Researcher: The target is superoxide dismutase [Cu-Zn] 5 from Dictyostelium discoideum.

Target sequence: MSAICVIKGDGVDGIINFKQNDNKSPVIISGVISGLKEGKHGFHVHEFGDTTNGCLSAGAHFNPFKKEHGSPNDENRHVGDLGNIESNKDKKSIINITDNIITLFGQNSIIGRSIVVHDKEDDLGRGNSQDSKITGNAGSRLGCGIIALSKI

Starting binder sequence: GLVFEPKLHKDLTREENLELFREFINAVVAEMKKRGVVITHINATVIPSPDPDDHDNVLSVKFFDKKTGKDYAFYYNYRTGKLIERSHDQ

This is the structural model for those sequences.
């Protein structure tokens, strides 16, 4: 199964591809986001594929199991907790992620939900504030897009 | 599409580049399994080679494992098929 997300924001654009061979296989995420300042940026699946109020209508991190925000390698993580992506000096972020917690199949499919890329680095649930366990202190939403079925 | 992504090598097709990514992921998973580390997520970064005489890009990964309390970092020499561990002792 394949999905695509077209990322849009003010000075931010990108294309993200998702592939999963079957419901027991990892999801492979690949693509490019341009326009992010050099450094790390929070990168998450948000619950709603709703862009009627820019990225704000996407809602919170996709969290169907009611867990805390964490690193993507933590047992205690939101399903949507994909950690950080990194942008280089040319404001280009090359994405090559494999994740076993998200899925394109079944009730907790990410299809029809959203990707949001954030202004700041996600602290991976290790910050000194309560917000570390909710949002990872990743800051404002610079770009987002709906995760939709794709042919390839 | 209009989206261009940097390749590991300029002469690779998109499919060949993706296959090298899969080889890297499999190598990392296999190495971590030998060490008793379970990983559920790999974020592979395409970076310029750390070798100043190598002008190609390489795949790199860095992650922390809560169980061992250790950071792990690797990059992949796709020409040799060698997974190279980066030191954190400094």
């Amino acid at each position: 199964m394949s999905a695509i997300c077209v990322i849009k924001g003010d000075g931010v654009d990108g294309i993200i591809n998702f592939k999963q061979n079957d419901n027991k296989s990892p999801v492979i995420i690949s693509g490019v986001i341009s326009g992010l300042k050099e450094g790390k940026h929070g990168f998450h699946v948000h619950e709603f594929g709703d862009t009627t109020n820019g990225c704000l209508s996407a809602g919170a991190h996709f969290n169907p199991f009611k867990k805390e925000h964490g690193s993507p390698n933590d047992e205690n993580r939101h399903v949507g907790d994909l950690g950080n992506i990194e942008s280089n000096k040319d404001k280009k972020s090359i994405i090559n992620i494999t994740d076993n917690i998200i899925t394109l199949f079944g009730q907790n499919s990410i299809i029809g939900r959203s990707i949001v890329v954030h202004d700041k680095e996600d602290d991976l649930g290790r910050g000194n504030s309560q917000d570390s366990k909710i949002t990872g202190n990743a800051g404002s939403r610079l770009g987002c897009g709906i995760i939709a079925l794709s042919k390839i | 599409g209009l989206v261009f992504e940097p390749k590991l090598h300029k002469d690779l097709t998109r499919e060949e580049n993706l296959e090298l990514f899969r080889e890297f992921i499999n190598a990392v998973v296999a190495e971590m399994k030998k060490r008793g580390v379970v990983i559920t997520h790999i974020n592979a970064t395409v970076i310029p080679s750390p070798d100043p005489d190598d002008h190609d890009n390489v795949l790199s990964v860095k992650f922390f494992d809560k169980k061992t309390g250790k950071d792990y970092a690797f990059y992949y020499n796709y020409r040799t098929g060698k997974l190279i561990e980066r030191s954190h002792d400094q």

Modeller: All the structures here, and the binding outcomes drawn from them, are computed rather than measured.

Researcher: The first candidate is I42N. In the binder's first strand, I42 makes a backbone hydrogen bond with the backbone of target T98. What happens?

Modeller: The predicted effect is strongly negative, so the starting design remains the current lead. The binder no longer has a reliable placement on the target. Asparagine could make the same backbone bond, which suggests that the hydrophobic side chain helps hold this strand in position.

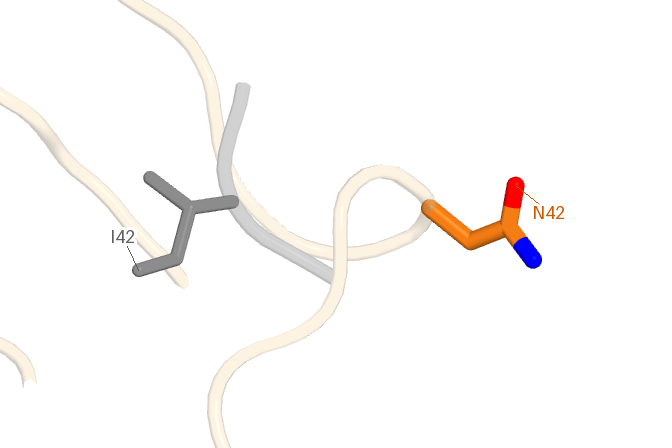
I42N, with the old binder laid onto the new pose, the old side chain gray and the new one orange; target residues, blue in close-ups, are too distant to appear. Each close-up shows one of several predicted models, with close polar atoms joined by dashes; only those that persist from model to model count as bonds in the text.

Researcher: What about R14D? R14 is in the binder's first helix and has no consistent contact with the target.

Modeller: The modelled interaction gets much stronger, and this becomes the current lead. D14 has no consistent contact either. Elsewhere, binder F4 now meets target N96 and binder F21 meets target T98, while binder P6 leaves target I94 and binder K66 loses its salt bridge to target D74. These shifts don't readily explain the gain, though removing a long, positive side chain may help.

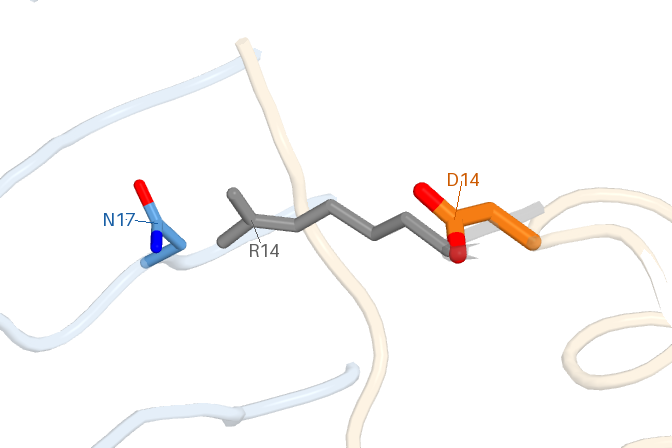
R14D, shown with target N17.

Researcher: Next is N17A/R22E/T40N/F64R. In the helix, N17 has no regular partner and R22 lies near the like charge of target K19. Loop residue T40 hydrogen bonds with target P72, N73 and N100 and touches I101. F64, in the second strand, rests against target R126.

Modeller: This set is predicted to stabilize the complex, and all four changes are carried forward. The binder shifts, with N40 holding target N100 through a backbone pairing and a further hydrogen bond, and R64 lying against target N73. A17 and E22 have no regular partners. Binder D14 now touches target V32 and forms a salt bridge with K92, while binder F4 leaves target N96, and binder F21 and I25 leave target T98. Relief of charge repulsion may contribute, but no single change can be credited.

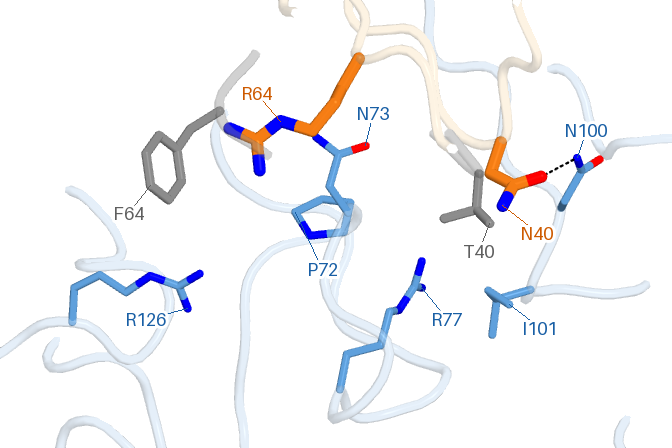
T40N and F64R, with target P72, N73, R77, N100, I101 and R126.

Researcher: T45, in the first strand, hydrogen bonds to the backbone of target I94. How does T45G fare?

Modeller: The predicted effect is neutral, and T45 stays. Glycine only grazes target I94, while binder A17 and L18 come to rest against it. Either the threonine bond adds little or the helix contacts make up for it.

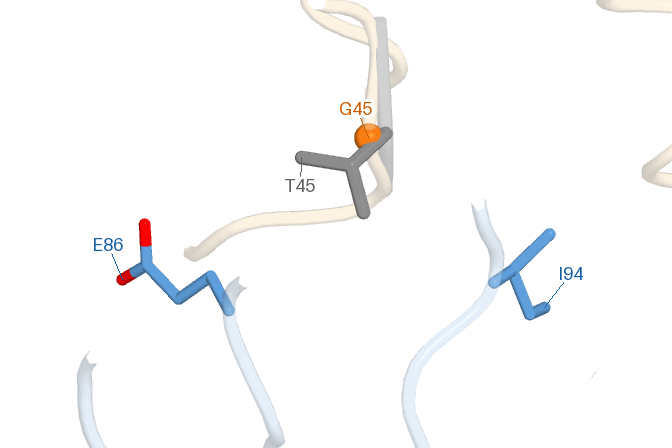
T45G, with target E86 and I94.

Researcher: In the helix, F21 sits against target I94 and N96. What does F21L do?

Modeller: The modelled interaction gets stronger, making this the current lead. L21 touches just target N96, but binder A17 now reaches target I94, and binder L18 reaches V32 and I94. The smaller hydrophobic side chain probably lets the helix settle better over that nonpolar patch.

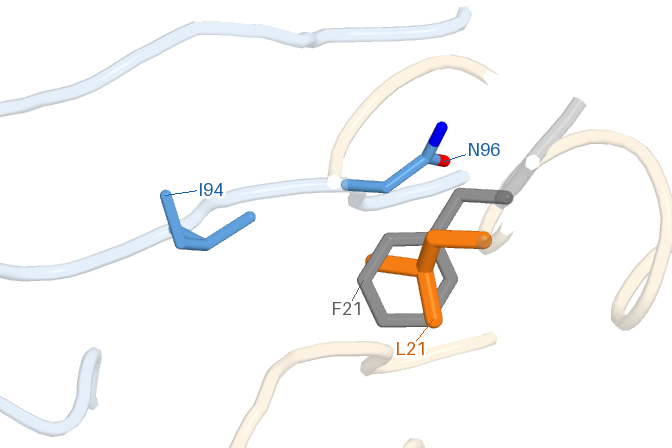
F21L, with target I94 and N96.

Researcher: Consider N40D/I42M/A44G/H55D. N40 bonds with target N100, while I42 and A44 pair with and lean on target T98 and N96, respectively. H55 is in a loop with no lasting target contact.

Modeller: Predicted binding is about the same, so none of these is kept. D40 and M42 preserve the old contacts, G44 retains only its backbone bond, and D55 stays free. Binder D14 loses its close packing with target K92. The strand pairing seems to tolerate different side chains, at least with position 42 still hydrophobic.

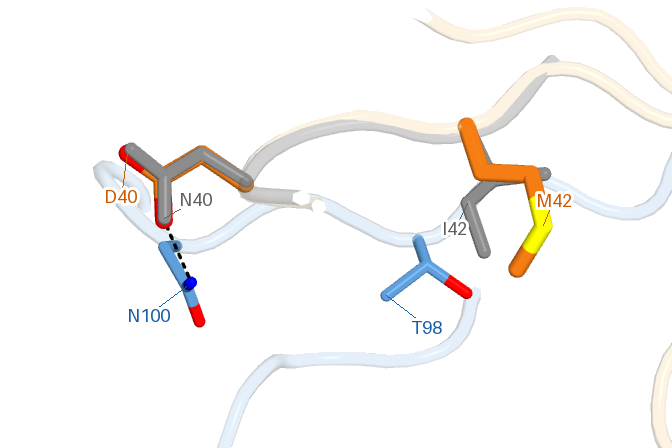
N40D and I42M, with target T98 and N100.

Researcher: And I25V/N40V/H41R/P52D? Helix residue I25 touches target N96, and N40 bonds with target N100. H41, in the first strand, lies against target P72 and D99 and hydrogen bonds to D99 and the T98 backbone. Loop residue P52 has no regular partner.

Modeller: The modelled interaction holds level, and the current lead stands. V25 only brushes target N96, V40 keeps the backbone pairing, and D52 finds no partner. R41 still touches target P72 and D99 and hydrogen bonds with P72, N73 and N100, but it approaches the positive target R77. Repulsion there may offset the new bonds.

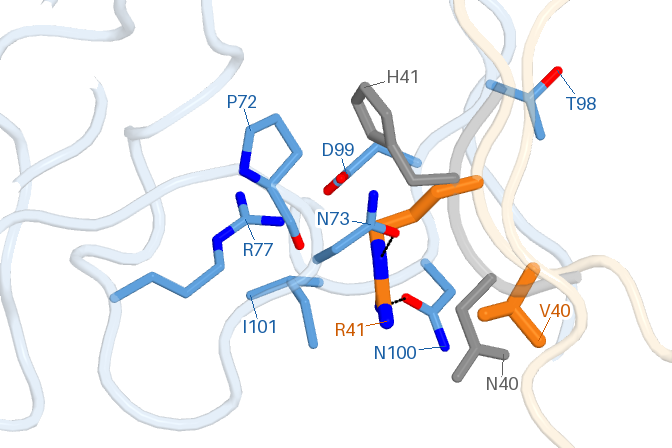
H41R and N40V, with target P72, N73, R77, T98, D99, N100 and I101.

Researcher: D14 touches target V32 and K92 and forms a salt bridge with the lysine. What comes of D14I?

Modeller: There is no appreciable predicted effect, and D14 is retained. I14 rests on target I94, while binder A17 loses that contact and binder L18 leaves target V32. The salt bridge thus looks dispensable, and the earlier gain may have come mostly from removing arginine.

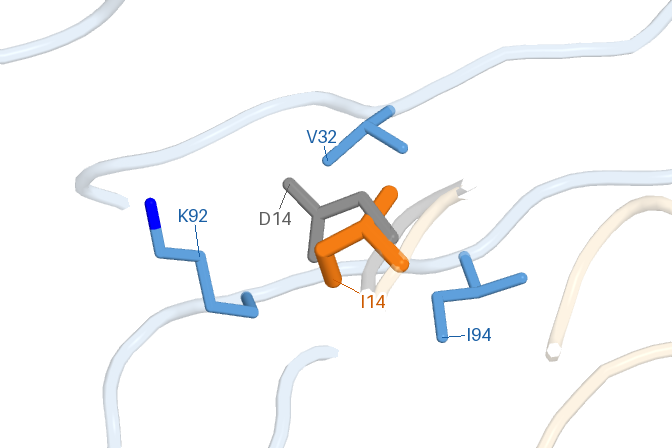
D14I, with target V32, K92 and I94.

Researcher: The next candidate is A27V/A30E/N43M/T45G. Neither helix alanine has a consistent target contact. On the strand, N43 and T45 hydrogen bond to the backbones of target N84 and I94.

Modeller: The complex is predicted to be about as stable as before, so the current lead is unchanged. V27 and E30 stay out of the interface, M43 lies against target I97, and G45 skims I94 and I95. Binder V46 gains a backbone pairing with target I94, binder N40 gains a bond to target N100, and binder P48 meets target E38. These may balance the lost side-chain bonds.

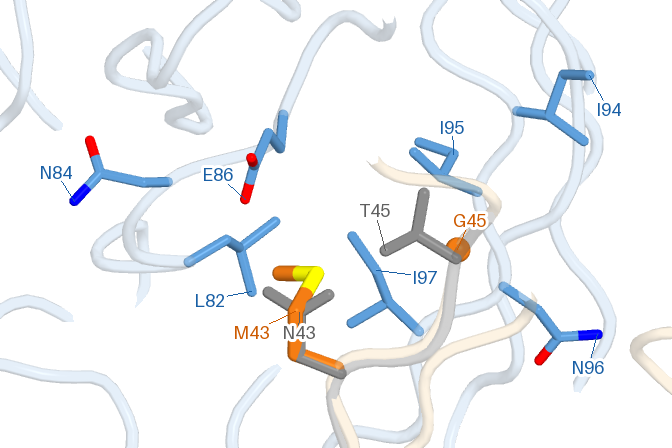
N43M and T45G, with target L82, N84, E86 and I94 through I97.

Researcher: What about N40V/I42M/A44G/V46T? The first three pair with the backbones of target N100, T98 and N96, and V46, further along the strand, touches target I94.

Modeller: This comes out even in the predictions and is not carried forward. The backbone pairings survive, although M42 and G44 no longer press against their partners. T46 keeps target I94 and adds a hydrogen bond to N88. Much of the strand's grip appears to come from its backbone.

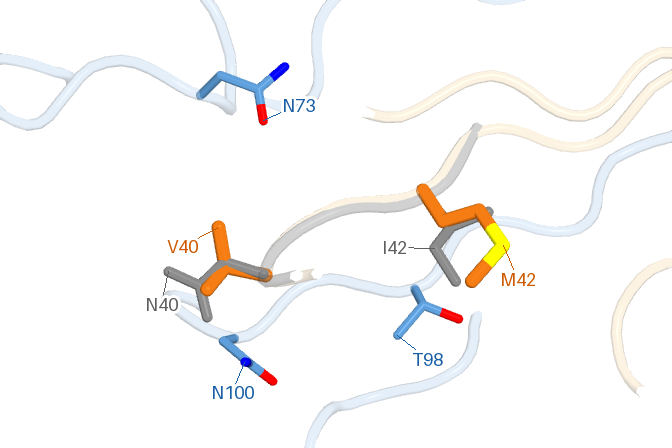
N40V and I42M, with target N73, T98 and N100.

Researcher: Now take I25G/N40L/I42N/A44L. I25 touches target N96 from the helix, and N40, I42 and A44 make those same backbone pairings.

Modeller: The set is predicted to destabilize the complex severely, and the current lead stays. No dependable binding arrangement emerges. I42N is a likely cause, since it did this alone in the starting design, but glycine in the helix or added bulk at position 44 could also hurt.

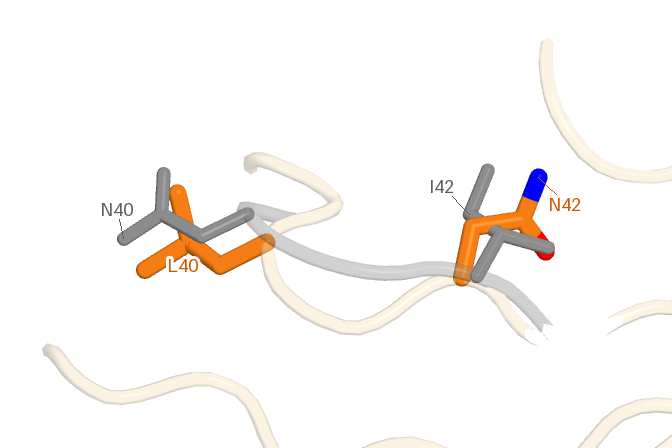
N40L and I42N, with the old binder laid onto the new pose and no target residue near enough to draw.

Researcher: How does K10F/N40P/A44G/T45Q compare? Loop residue K10 has no regular partner, while N40, A44 and T45 bond with target N100, N96 and I94.

Modeller: The modelled interaction is neither stronger nor weaker, so the set is left out. F10 finds no partner, and P40 and G44 keep their backbone bonds. Q45 reaches the backbones of target N84 and E86 and touches I85 and I95. Binder L21, V46 and P48 gain contacts with target I95, I94 and E38, respectively. The extra contacts bring no net benefit, perhaps because others are lost at positions 40 and 44.

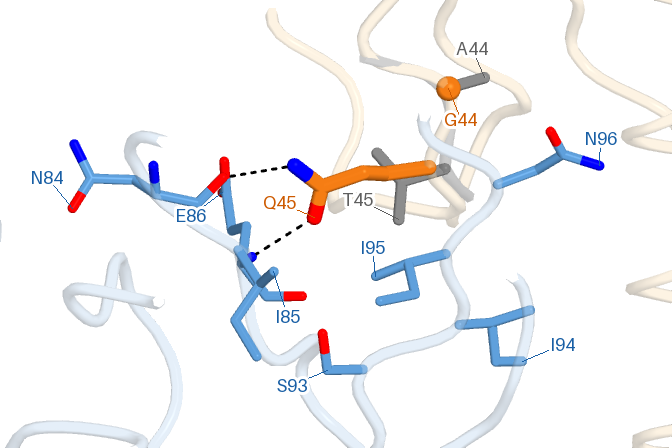
T45Q and A44G, with target N84 through E86 and S93 through N96.

Researcher: I42 both pairs with target T98 and rests against it. What does I42S do?

Modeller: The predicted effect is negative, and I42 stays. Serine keeps the backbone bond but loses the side-chain contact. Binder L21 slides from target N96 to I94 and I95, and binder L18 meets target S30. Binder H41 no longer presses on target D99, nor binder D14 on target K92. Hydrophobic bulk at position 42 probably seats the strand and helix together.

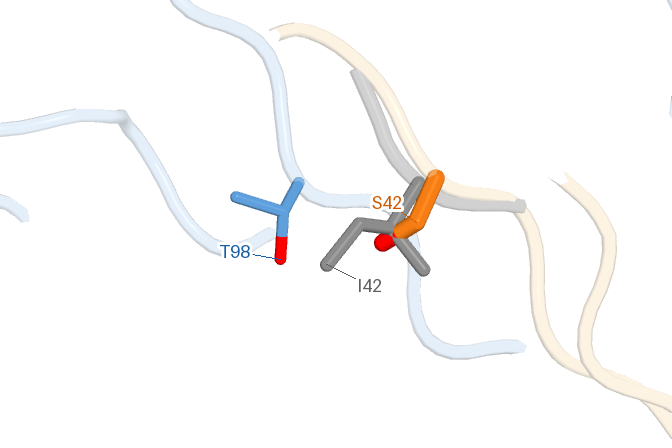
I42S, with target T98.

Researcher: Next comes D14I/L18E/H41N/V46Y. D14 contacts target V32 and K92, and L18 covers target G31, V32 and I94. H41 engages target P72, T98 and D99, and V46 touches target I94.

Modeller: The modelled interaction gets much weaker, and the current lead is kept. The binder shifts, leaving E18 only skimming target S30 and G31. I14 touches target V32, N41 bonds with P72 and D99, and Y46 pairs with I94. Binder A17 and I25 lose their target contacts, binder N40 loses its backbone pairing, and binder P48 meets target S87 and N88. A charge facing the nonpolar patch makes L18E a plausible cause, especially as D14I alone is neutral, but no candidate isolates it.

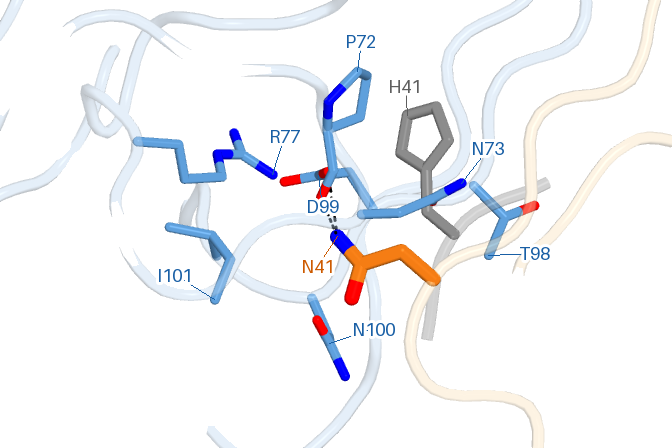
H41N, with target P72, N73, R77 and T98 through I101.

Researcher: N43 hydrogen bonds to the backbone of target N84. And with N43H?

Modeller: Predicted stability is essentially unchanged, so N43 remains. Histidine makes the same bond, presumably because it too can donate a hydrogen.

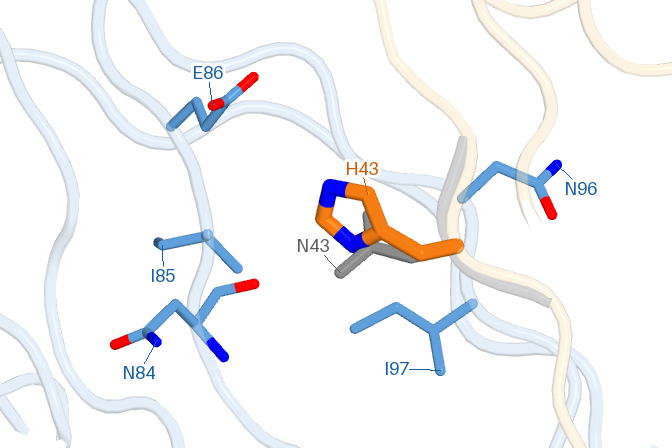
N43H, with target N84, I85, E86, N96 and I97.

Researcher: What about I42L, at the strand position that pairs with and leans on target T98?

Modeller: The predicted effect is neutral, and isoleucine is retained. L42 keeps the backbone bond but not the packing, and binder L21 leaves target N96. Serine loses those contacts too and fares worse, so hydrophobic character, perhaps supporting the binder's own fold, seems more important than touching T98.

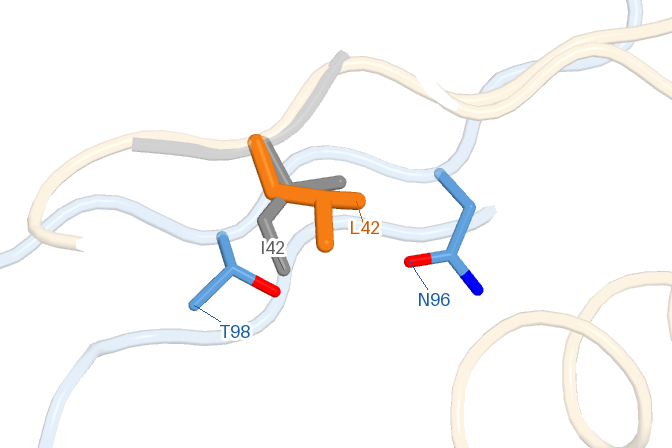
I42L, with target N96 and T98.

Researcher: H41 lies against target P72 and D99 and hydrogen bonds with T98 and D99. How does H41V fare?

Modeller: It leaves the modelled interaction about as strong, and H41 stays. Valine touches only target P72. Binder N40 trades its bonds to target N100 for a different one, and binder L21 leaves target N96. The histidine's hydrogen bonds appear not to be essential.

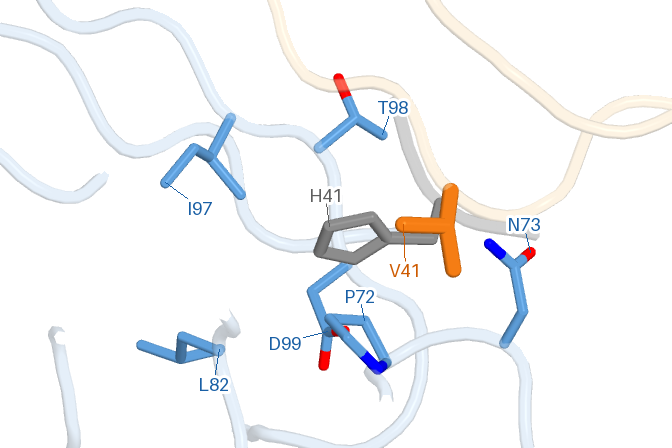
H41V, with target P72, N73, L82, I97, T98 and D99.

Researcher: R86, in the binder's fourth strand, has no lasting target contact. What follows from R86K?

Modeller: Predicted binding holds steady, and the change is not adopted. Binder D14 gains target I94 and binder L21 loses target N96, but K86 itself has no partner. That fits a swap that preserves charge outside the interface.

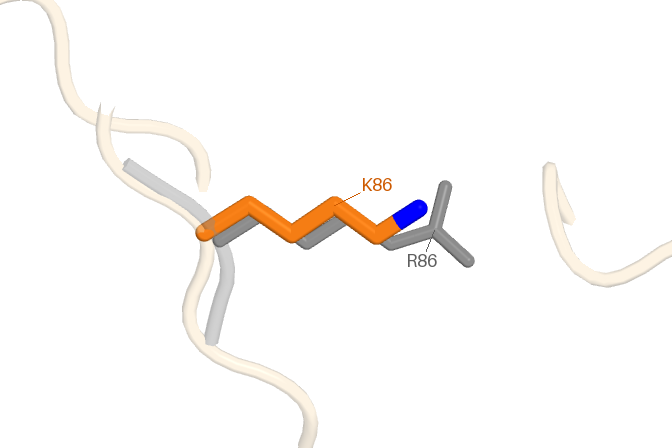
R86K, with no target residue near enough to draw.

Researcher: And D14T, replacing the helix aspartate that touches target V32 and forms a salt bridge with K92?

Modeller: It is predicted neither to stabilize nor to destabilize the complex, so D14 stays. T14 touches target V32 and hydrogen bonds to K92, while binder A17 leaves target I94 and binder L18 leaves target V32. With aspartate, isoleucine and threonine all comparable, a negative charge seems unnecessary here.

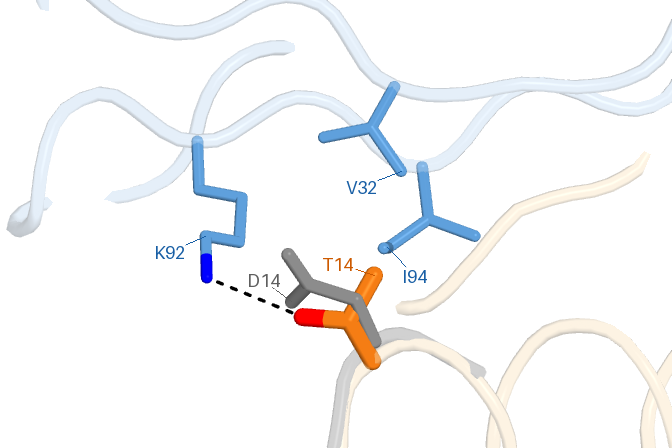
D14T, with target V32, K92 and I94.

Researcher: Which design ranks highest overall?

Modeller: It is the one carrying R14D/N17A/F21L/R22E/T40N/F64R, whose modelled interaction is much stronger than that of the starting design, with a confidently predicted interface.

Its sequence: GLVFEPKLHKDLTDEEALELLEEFINAVVAEMKKRGVVINHINATVIPSPDPDDHDNVLSVKFRDKKTGKDYAFYYNYRTGKLIERSHDQ

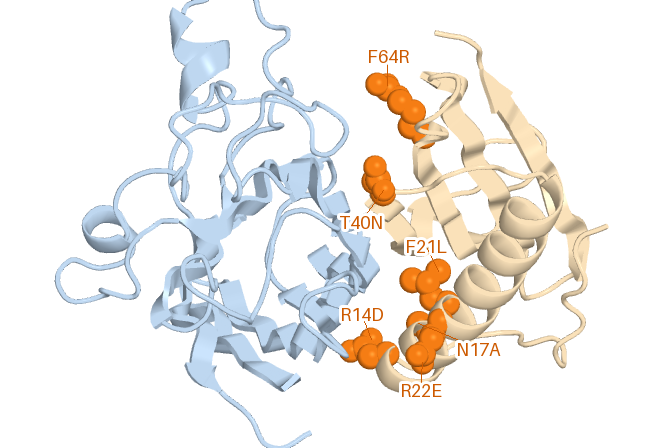
The whole final complex, with the target pale blue, the binder pale orange and the side chains that differ from the start as orange spheres.

Researcher: What does this target want from a binder?

Modeller: The predictions favor a strand laid along the target's own strand, with the backbones of binder positions 40, 42 and 44 pairing with target N100, T98 and N96. Position 42 needs a sizeable hydrophobic side chain: isoleucine, leucine or, in combined changes, methionine. Its neighbors are more forgiving. Position 40 accepts polar or nonpolar residues, 41 takes histidine or valine against target P72, and 44 works as alanine or glycine. The side-chain hydrogen bonds at 43 and 45 look optional.

They also favor a helix with a modestly sized nonpolar face, placing binder A17 and L18 over the patch at target V32 and I94, and binder L21 and I25 by target N96. Leucine is preferred to phenylalanine at 21, and position 14 can be aspartate, threonine or isoleucine.

The predictions argue against asparagine or serine at 42 and arginine at 14. Less certainly, because the evidence comes from combined changes, they disfavor a negative charge at 18 and a positive one at 22, near target K19.